The target is a DUF4247 domain-containing protein from Thermomonosporaceae.

Target sequence: MNSRYRVAGAVVAATLTATALGGCGKSQSSWIAGKYTKIGADTYRSPKAPRTVASEIGRKFKPIDRVDDMVTMGANGGIFMRYPKLVVGVLPNGTGSRITVDGARRGYSRHYSHVSGRWSSPGSNGWTSRGAASFRGGGPGSGK

Starting antibody Fv, with heavy (HC) and light (LC) chains each numbered sequentially: VH: EVQLVESGGGLVQPGGSLRLSCAASEFTISSHYMSWVRQAPGKGLEWVSVIFKDGATDYADSVKGRFTISRDSSKNTLYLQMNSLRAEDTAVYYCARLNFTTGFKYWGQGTLVTVSS VL: DIQMTQPPSPLFASVGDRVTITCRASQSIDKYLAWYQQKPGKAPKLLIYKASTLQSGVPSRFSGSGSETEFTLTISSLQPDDFATYYCQQYDRAPFTFGQGTKVEIK

Folding the sequences together gives this model.
Amino acid sequence: MNSRYRVAGAVVAATLTATALGGCGKSQSSWIAGKYTKIGADTYRSPKAPRTVASEIGRKFKPIDRVDDMVTMGANGGIFMRYPKLVVGVLPNGTGSRITVDGARRGYSRHYSHVSGRWSSPGSNGWTSRGAASFRGGGPGSGK
Amino acid sequence: EVQLVESGGGLVQPGGSLRLSCAASEFTISSHYMSWVRQAPGKGLEWVSVIFKDGATDYADSVKGRFTISRDSSKNTLYLQMNSLRAEDTAVYYCARLNFTTGFKYWGQGTLVTVSS
Amino acid sequence: DIQMTQPPSPLFASVGDRVTITCRASQSIDKYLAWYQQKPGKAPKLLIYKASTLQSGVPSRFSGSGSETEFTLTISSLQPDDFATYYCQQYDRAPFTFGQGTKVEIK
Repeated sequence: MNSRYRVAGAVVAATLTATALGGCGKSQSSWIAGKYTKIGADTYRSPKAPRTVASEIGRKFKPIDRVDDMVTMGANGGIFMRYPKLVVGVLPNGTGSRITVDGARRGYSRHYSHVSGRWSSPGSNGWTSRGAASFRGGGPGSGK
Repeated sequence: EVQLVESGGGLVQPGGSLRLSCAASEFTISSHYMSWVRQAPGKGLEWVSVIFKDGATDYADSVKGRFTISRDSSKNTLYLQMNSLRAEDTAVYYCARLNFTTGFKYWGQGTLVTVSS
Repeated sequence: DIQMTQPPSPLFASVGDRVTITCRASQSIDKYLAWYQQKPGKAPKLLIYKASTLQSGVPSRFSGSGSETEFTLTISSLQPDDFATYYCQQYDRAPFTFGQGTKVEIK
């Protein structure tokens, strides 16, 4: 009983691809809320180290870009992942982690000192893989 | 209906200790975020402490190191252990349930702690 | 820590008046602001959450507005039952700080 896939066959790729693409934004916020302990309105905690937590999240939902400034800033740094309409920050919290989940504009503003040298400001719809999106969406509450 | 009932308040000398209790009914205390909020006589509300669902805790700076929030799931009861009490700790102490959508919807009636010589 | 500032008490008003109480946060709290009403000898009662959402059972003469750092509680037509102290409180992140309160008293 070690199978993660119960369906064998030649059509696995098409089914998995459609499922993986269809629910990123909403599913991401819900998945984080189910996985980690909420300690604020948009803030969670894990006993696991920041890089472990960032890897868990990034493996489940691949970010557009990632900044890890813990090498240069130590405990004052963090790991920041941007998505089309969300920013996830994973910061040290003792031996564990604090996780922030924000819409694009609020997340960029909250973590400005960490990310402004690498990320463009988000548009109203957040980001694409190349830069700012159109003038719709991208702020707090857009990923609900 | 959700109810929270505080007890354990009273008169204590400076430097003394008290333990407050808050009995919860109609919900499981360990499945929620629980806080203590206090109000000195004639003054405003001051948040004191929270215990999160995973058991981690946080405190206002004014009480850090002296107060300990805890819970007992078998008794469905929240506690506040108050040590090294000072005159400025004199207040009505409320037990309240925090929800990150609605804030503090459910409150107890409060228990008075008086710290006086 | 996030400081929450309300206007000084008391605020004098008459039945029928429109009463406005402001609340300012020292840092952005998005919309995670609640308003409470408290009467002497009673625990606080939740009126408004998420800055503008009316709690169930609260009269529609109460409303809230604002975001980020500037928030307002409005009582459109003050009733005798509304003479009380009103607190704003942020619940975006610990410490979950309260404003100092604004007491609405009869003129």

All structures and binding outcomes here are computer predictions, not measurements.

HC F52D with LC Y32R weakens predicted affinity relative to the starting design, which is the initial reference. HC Phe52 in CDR-H2 rests against target Ile39, while LC Tyr32 in CDR-L1 covers target Ala41 and Asp42 and hydrogen-bonds to the latter. The variant cannot be placed reliably, so losing aromatic cover is only a plausible explanation.

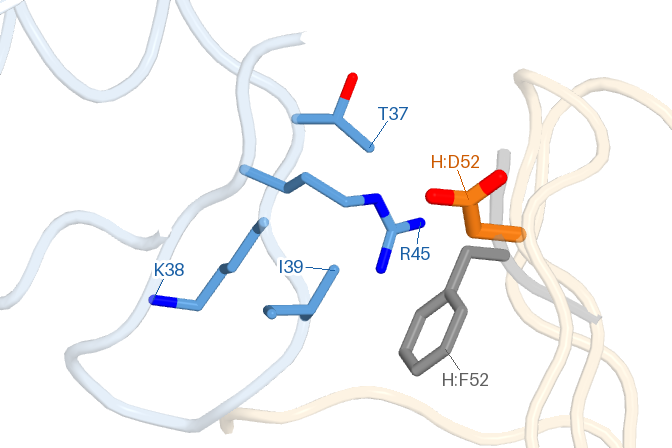
HC F52D is overlaid on the earlier pose near target Ile39 and Arg45, with the old side chain gray, the new one orange and target residues blue. Dashes in these pictures mark polar contacts in a single prediction; some don't hold up in repeat predictions, and the text doesn't count them.

Against the reference, HC F100W with LC D30E is predicted to be weaker. HC Phe100 in CDR-H3 lies along the target loop from Lys38 to Ala41, and LC Asp30 touches target Arg106 near the like-charged Asp42. Both replacements keep the chemistry but add bulk, which may not fit; no dependable pose emerges to show this.

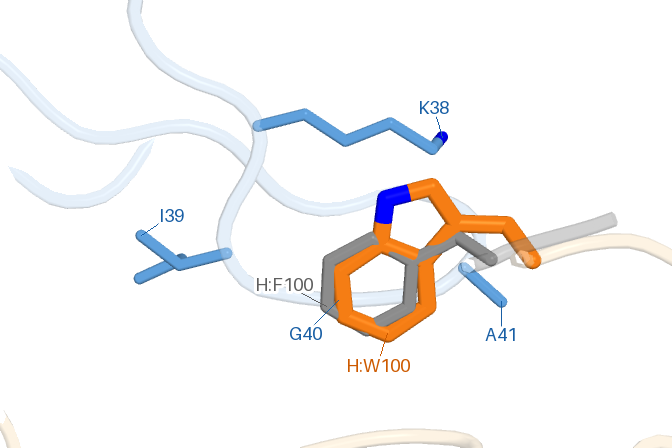
HC F100W is shown beside target Lys38, Ile39, Gly40 and Ala41.

Introducing HC F52S and LC D30S strongly disfavors modelled binding. The serines replace the ring against target Ile39 and the carboxylate beside target Arg106. The variant's placement is uncertain, but serine is probably too small to cover Ile39 as phenylalanine does.

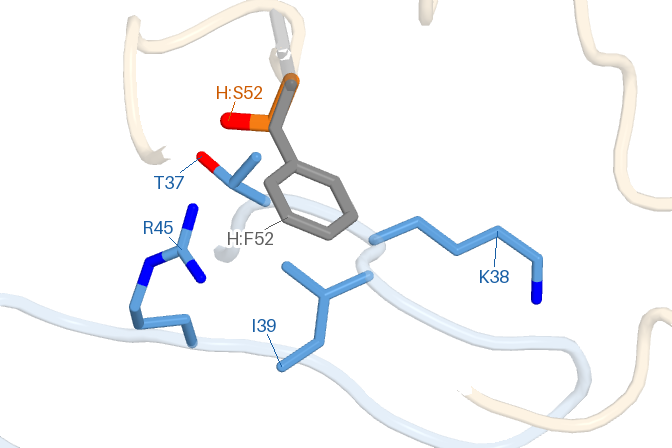
HC F52S is overlaid on the earlier pose near target Thr37, Lys38, Ile39 and Arg45.

With HC A56S and LC D92S, predicted binding gets better. In CDR-H2, HC Ala56 only grazes target Arg45, whereas serine hydrogen-bonds to it. In CDR-L3, LC Ser92 keeps the backbone hydrogen bond to target Ala41 and gives up a salt bridge with Arg106, but replaces an acid facing Asp42 with a hydrogen-bond partner. Like-charge pairings also ease between LC Asp30 and target Asp42, and between LC Arg93 and target Arg106. Either serine could drive the gain, and both enter the new reference.

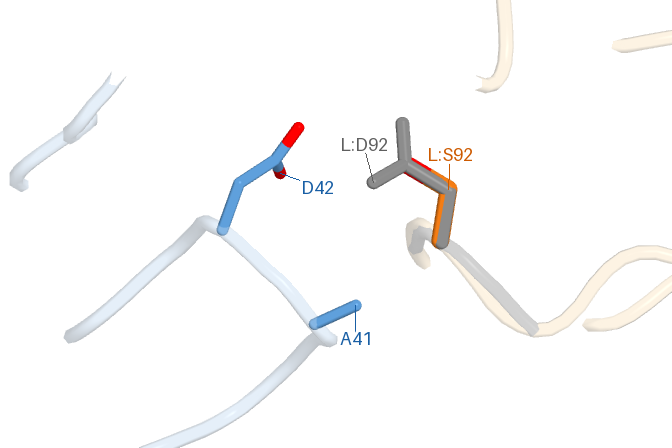
LC D92S is shown by target Ala41 and Asp42, with the old binder overlaid on the new pose.

HC D54Q with HC F100Y sharply weakens predicted affinity. In the reference, HC Asp54 touches and hydrogen-bonds to target Thr37, and HC Phe100 lines the adjoining loop. Losing the charge or adding a ring hydroxyl could each disturb this stretch, but the variant has no trustworthy pose to distinguish them.

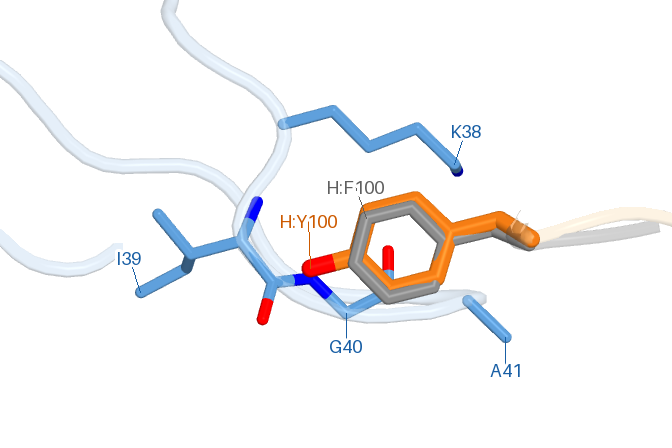
HC F100Y is overlaid on the earlier pose beside target Lys38 through Ala41.

Compared with the reference, HC D54G with LC D30Y is modelled as weaker. Glycine loses the hold on target Thr37, and tyrosine still touches target Arg106 but cannot form the salt bridge that LC Asp30 now makes. The binder shifts, gaining contacts that include a salt bridge from HC Asp58 to target Arg45, though these apparently do not make up for the two acids.

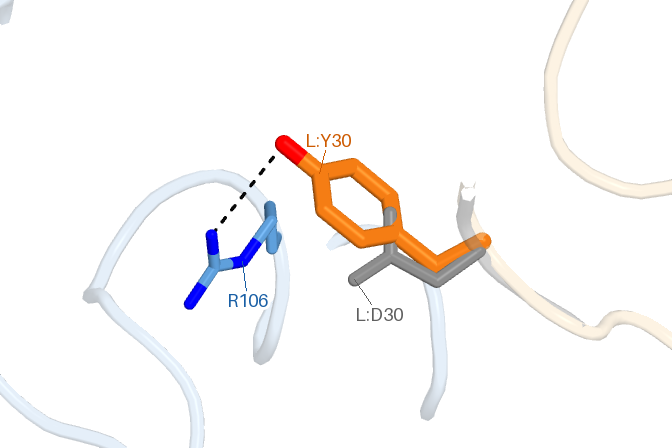
LC D30Y is shown by target Arg106, with the old binder overlaid on the new pose.

Together, LC S28Y and LC R93T strongly favor predicted binding. LC Ser28 in CDR-L1 only brushes target Arg106, while tyrosine reaches Arg110 on the same helix, offering a flat surface that suits an arginine side chain. LC Arg93 in CDR-L3 holds a positive charge near Arg110; threonine removes it and nestles against target Thr43. HC Asp58 gains a salt bridge with target Arg45, although LC Glu68 loses one with Arg106 and LC Asp30 again nears Asp42. Added packing and reduced repulsion probably combine, and this variant becomes the reference.

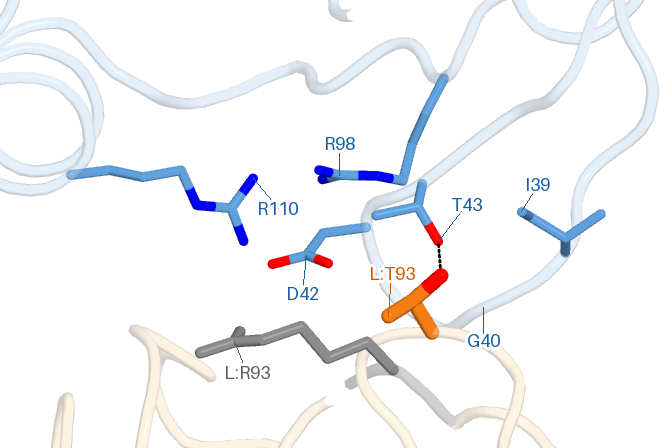
LC R93T is shown among target Ile39, Asp42, Thr43, Arg98 and Arg110.

When it comes to HC Y33T and HC T57N, predicted binding stays about where it was. In CDR-H1, HC Tyr33 by now only skims target Lys38, and threonine makes no lasting contact. HC position 57 remains at the fringe of target Arg45 with either side chain. Both seem peripheral, and the reference is unchanged.

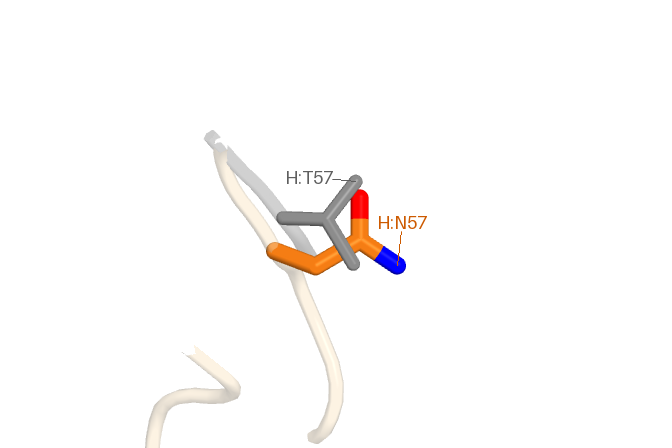
HC T57N is shown with no target residue close enough to draw.

HC F100S with LC Y32H greatly weakens predicted affinity. HC Ser100 touches only target Lys38, abandoning Ile39, Gly40 and Ala41. LC His32 retains the tyrosine's contacts with target Ala41 and Asp42 and adds a hydrogen bond to Asp42. The uncovered loop is the likelier cause, although the mutations are not tested separately.

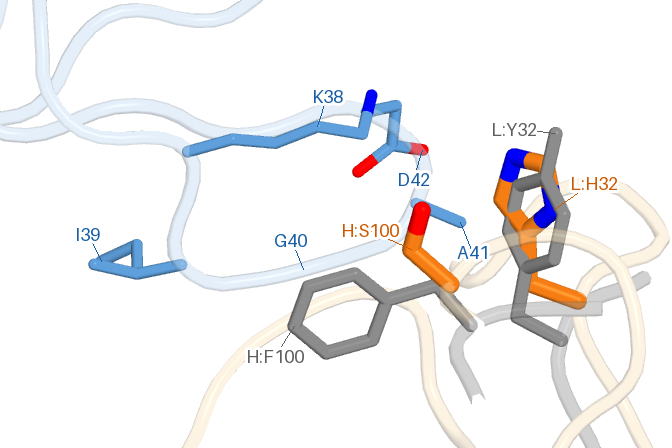
HC F100S and LC Y32H are shown along target Lys38 through Asp42.

Set against the reference, LC Y28W with LC T93Y is predicted to be weaker. LC Trp28 spans target Arg106 and Arg110, and LC Tyr93 extends beyond target Thr43 to Ile39 and Arg98. However, LC Tyr91 loses its backbone hydrogen bond to target Ala41, suggesting that the larger rings gain surface at the expense of a close fit to the loop.

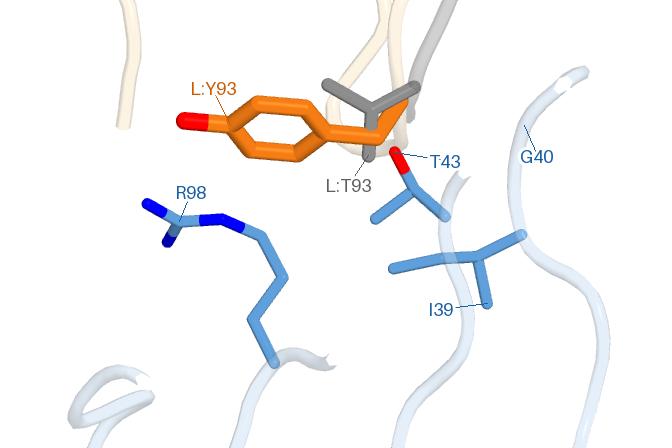
LC T93Y is shown among target Ile39, Gly40, Thr43 and Arg98.

Pairing LC Y28W with LC T93V strongly disfavors modelled binding. Tryptophan again meets both target arginines, but valine leaves target Thr43 and only grazes Ile39 and Gly40. LC Tyr91 loses its grip on target Ala41, and framework LC Glu68 its hydrogen bond to target Ser109. Only position 93 differs from the previous variant, so valine suits it less than tyrosine in this setting, perhaps for lack of a hydroxyl.

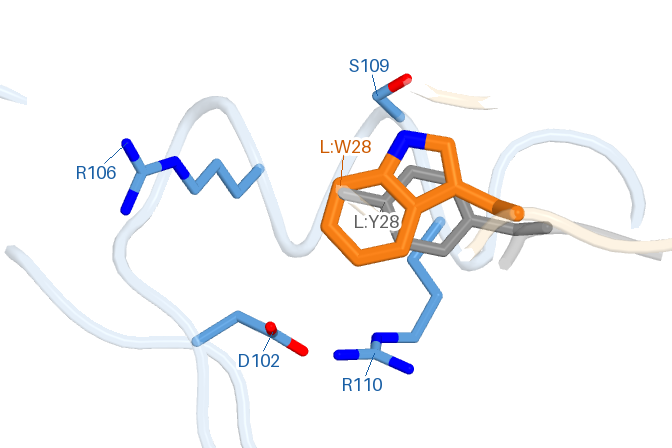
LC Y28W is shown beside target Asp102, Arg106, Ser109 and Arg110.

With LC Y28L and LC Y32W, predicted binding gets worse. Leucine still meets target Arg110, and tryptophan still covers target Ala41 and Asp42, adding a hydrogen bond to Asp42. LC Glu68 trades its bond to target Ser109 for a salt bridge with Arg106. These contacts do not readily explain the decline.

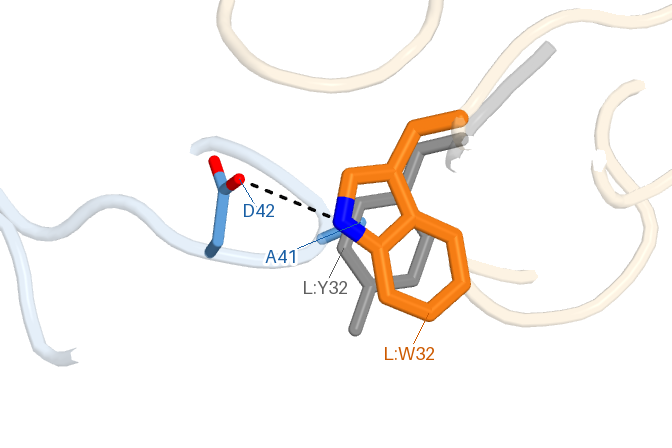
LC Y32W is shown against target Ala41 and Asp42.

LC Y32N with LC S92D markedly weakens predicted affinity. In the reference, LC Tyr32 covers target Ala41 and Asp42, while LC Ser92 hydrogen-bonds with Ala41, Asp42 and Thr43. The variant finds no credible pose. Removing the ring while returning an acid to the vicinity of Asp42 plausibly undermines the same patch twice.

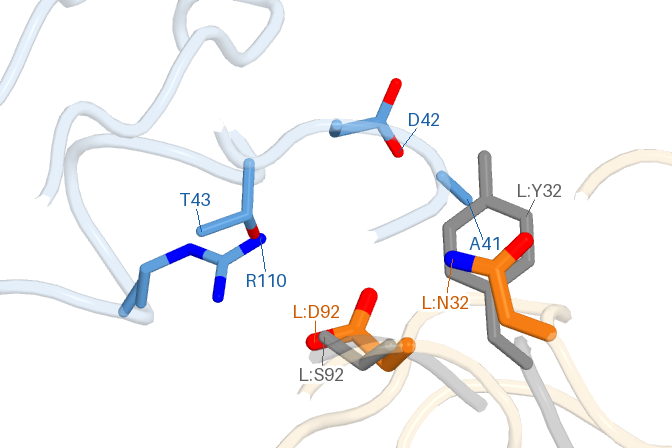
LC S92D and LC Y32N are shown near target Ala41, Asp42, Thr43 and Arg110.

Relative to the reference, LC Y28D with LC A94N is modelled as weaker. LC Asp28 leaves target Arg110 for a salt bridge and a backbone hydrogen bond with Arg106, but LC Asp30 loses its own bridge there, so the charge pairing merely moves. In CDR-L3, LC Asn94 loses the backbone hydrogen bond that alanine makes with target Ile39. Either loss could account for the result.

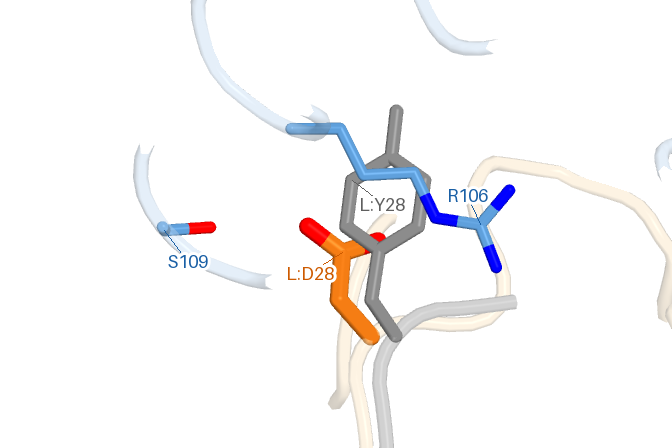
LC Y28D is shown by target Arg106 and Ser109, with the old binder overlaid on the new pose.

Introducing HC F52Y and LC F96K heavily disfavors predicted binding. HC Tyr52 widens its contact from target Ile39 to Thr37 and Lys38. In CDR-L3, LC Phe96 lightly touches target Ile39 and Gly40, and lysine instead hydrogen-bonds to the Ile39 backbone. The added contacts do not explain the drop, though burying a charge beside this nonpolar stretch may be costly.

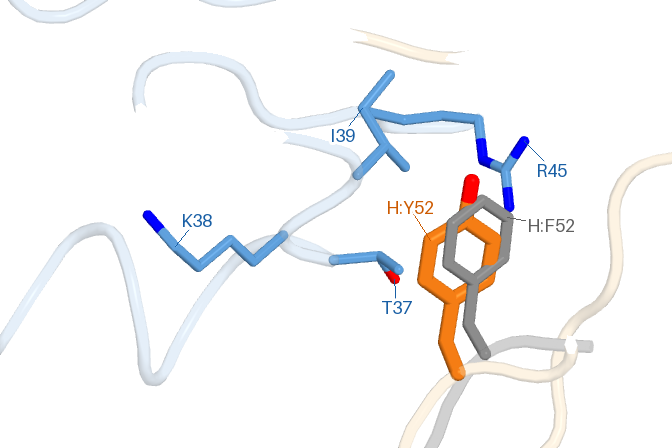
HC F52Y is shown beside target Thr37, Lys38, Ile39 and Arg45.

As for HC S56K and LC S92A, predicted binding gets much worse. HC Lys56 replaces a hydrogen bond to target Arg45 with contact between two positive side chains. LC Ala92 keeps the backbone bond to target Ala41 but loses the bonds to Asp42 and Thr43. The result is consistent with the serine hydroxyls mattering, without showing which matters more.

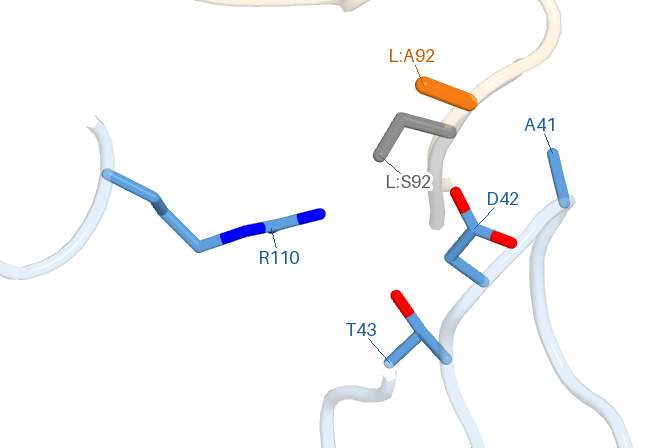
LC S92A is shown near target Ala41, Asp42, Thr43 and Arg110.

HC D54E with LC T93V substantially weakens predicted affinity. HC Glu54 keeps the hydrogen bond to target Thr37, and LC Val93 still touches target Thr43, so the contacts offer little explanation. Both variants carrying this valine fare much worse, hinting that threonine's hydroxyl matters, although the longer acid may contribute.

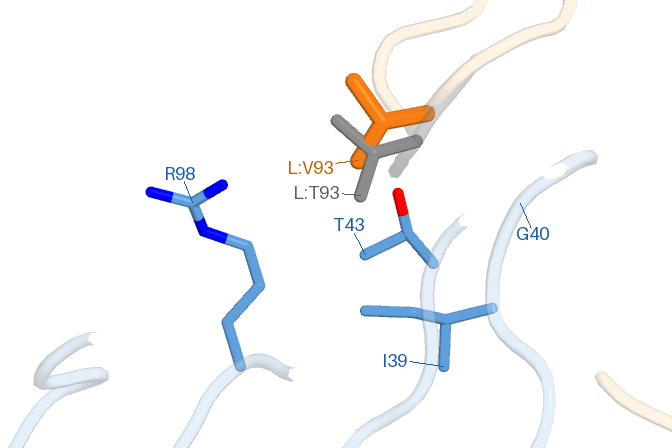
LC T93V is shown among target Ile39, Gly40, Thr43 and Arg98.

The best design overall carries HC A56S and LC S28Y, D92S and R93T. It is predicted to bind far better than the start, with moderate confidence in the modelled interface.

Final sequence: VH: EVQLVESGGGLVQPGGSLRLSCAASEFTISSHYMSWVRQAPGKGLEWVSVIFKDGSTDYADSVKGRFTISRDSSKNTLYLQMNSLRAEDTAVYYCARLNFTTGFKYWGQGTLVTVSS VL: DIQMTQPPSPLFASVGDRVTITCRASQYIDKYLAWYQQKPGKAPKLLIYKASTLQSGVPSRFSGSGSETEFTLTISSLQPDDFATYYCQQYSTAPFTFGQGTKVEIK

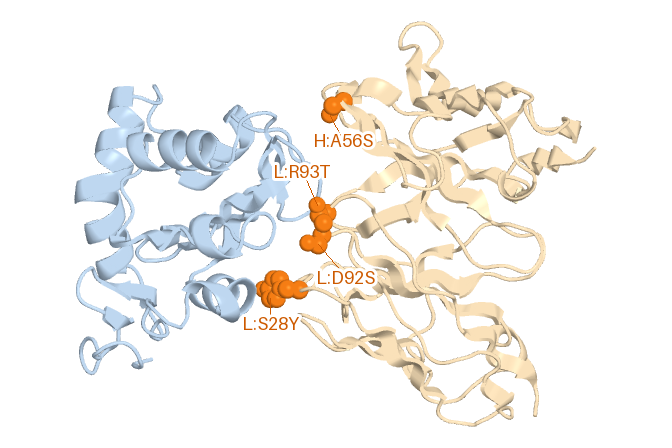
The final complex is shown with the target pale blue, the binder pale orange and the side chains that differ from the start as orange spheres.

The predictions favor a close fit around the target loop from Thr37 to Asp42, with the caveat that every mutation was tested in a pair. Aromatic cover comes from HC Phe52 at Ile39, HC Phe100 along Lys38 to Ala41, and LC Tyr32 at Ala41 and Asp42. LC Tyr91, Ser92 and Ala94 secure the loop through backbone hydrogen bonds.

Around this core, the models prefer small polar side chains: HC Asp54 at target Thr37, HC Ser56 and Asp58 at Arg45, LC Ser92 at Asp42 and LC Thr93 at Thr43. On the target helix, they favor LC Tyr28 against Arg110 and LC Asp30 paired with Arg106, with LC Glu68 reaching Ser109.

Best avoided, on these predictions, are an acid at LC 92, positive charges at HC 56, LC 93 or LC 96, valine at LC 93, and resizing the core aromatics. Extra contacts alone do not signal stronger predicted binding, since several variants gain them and still fall behind.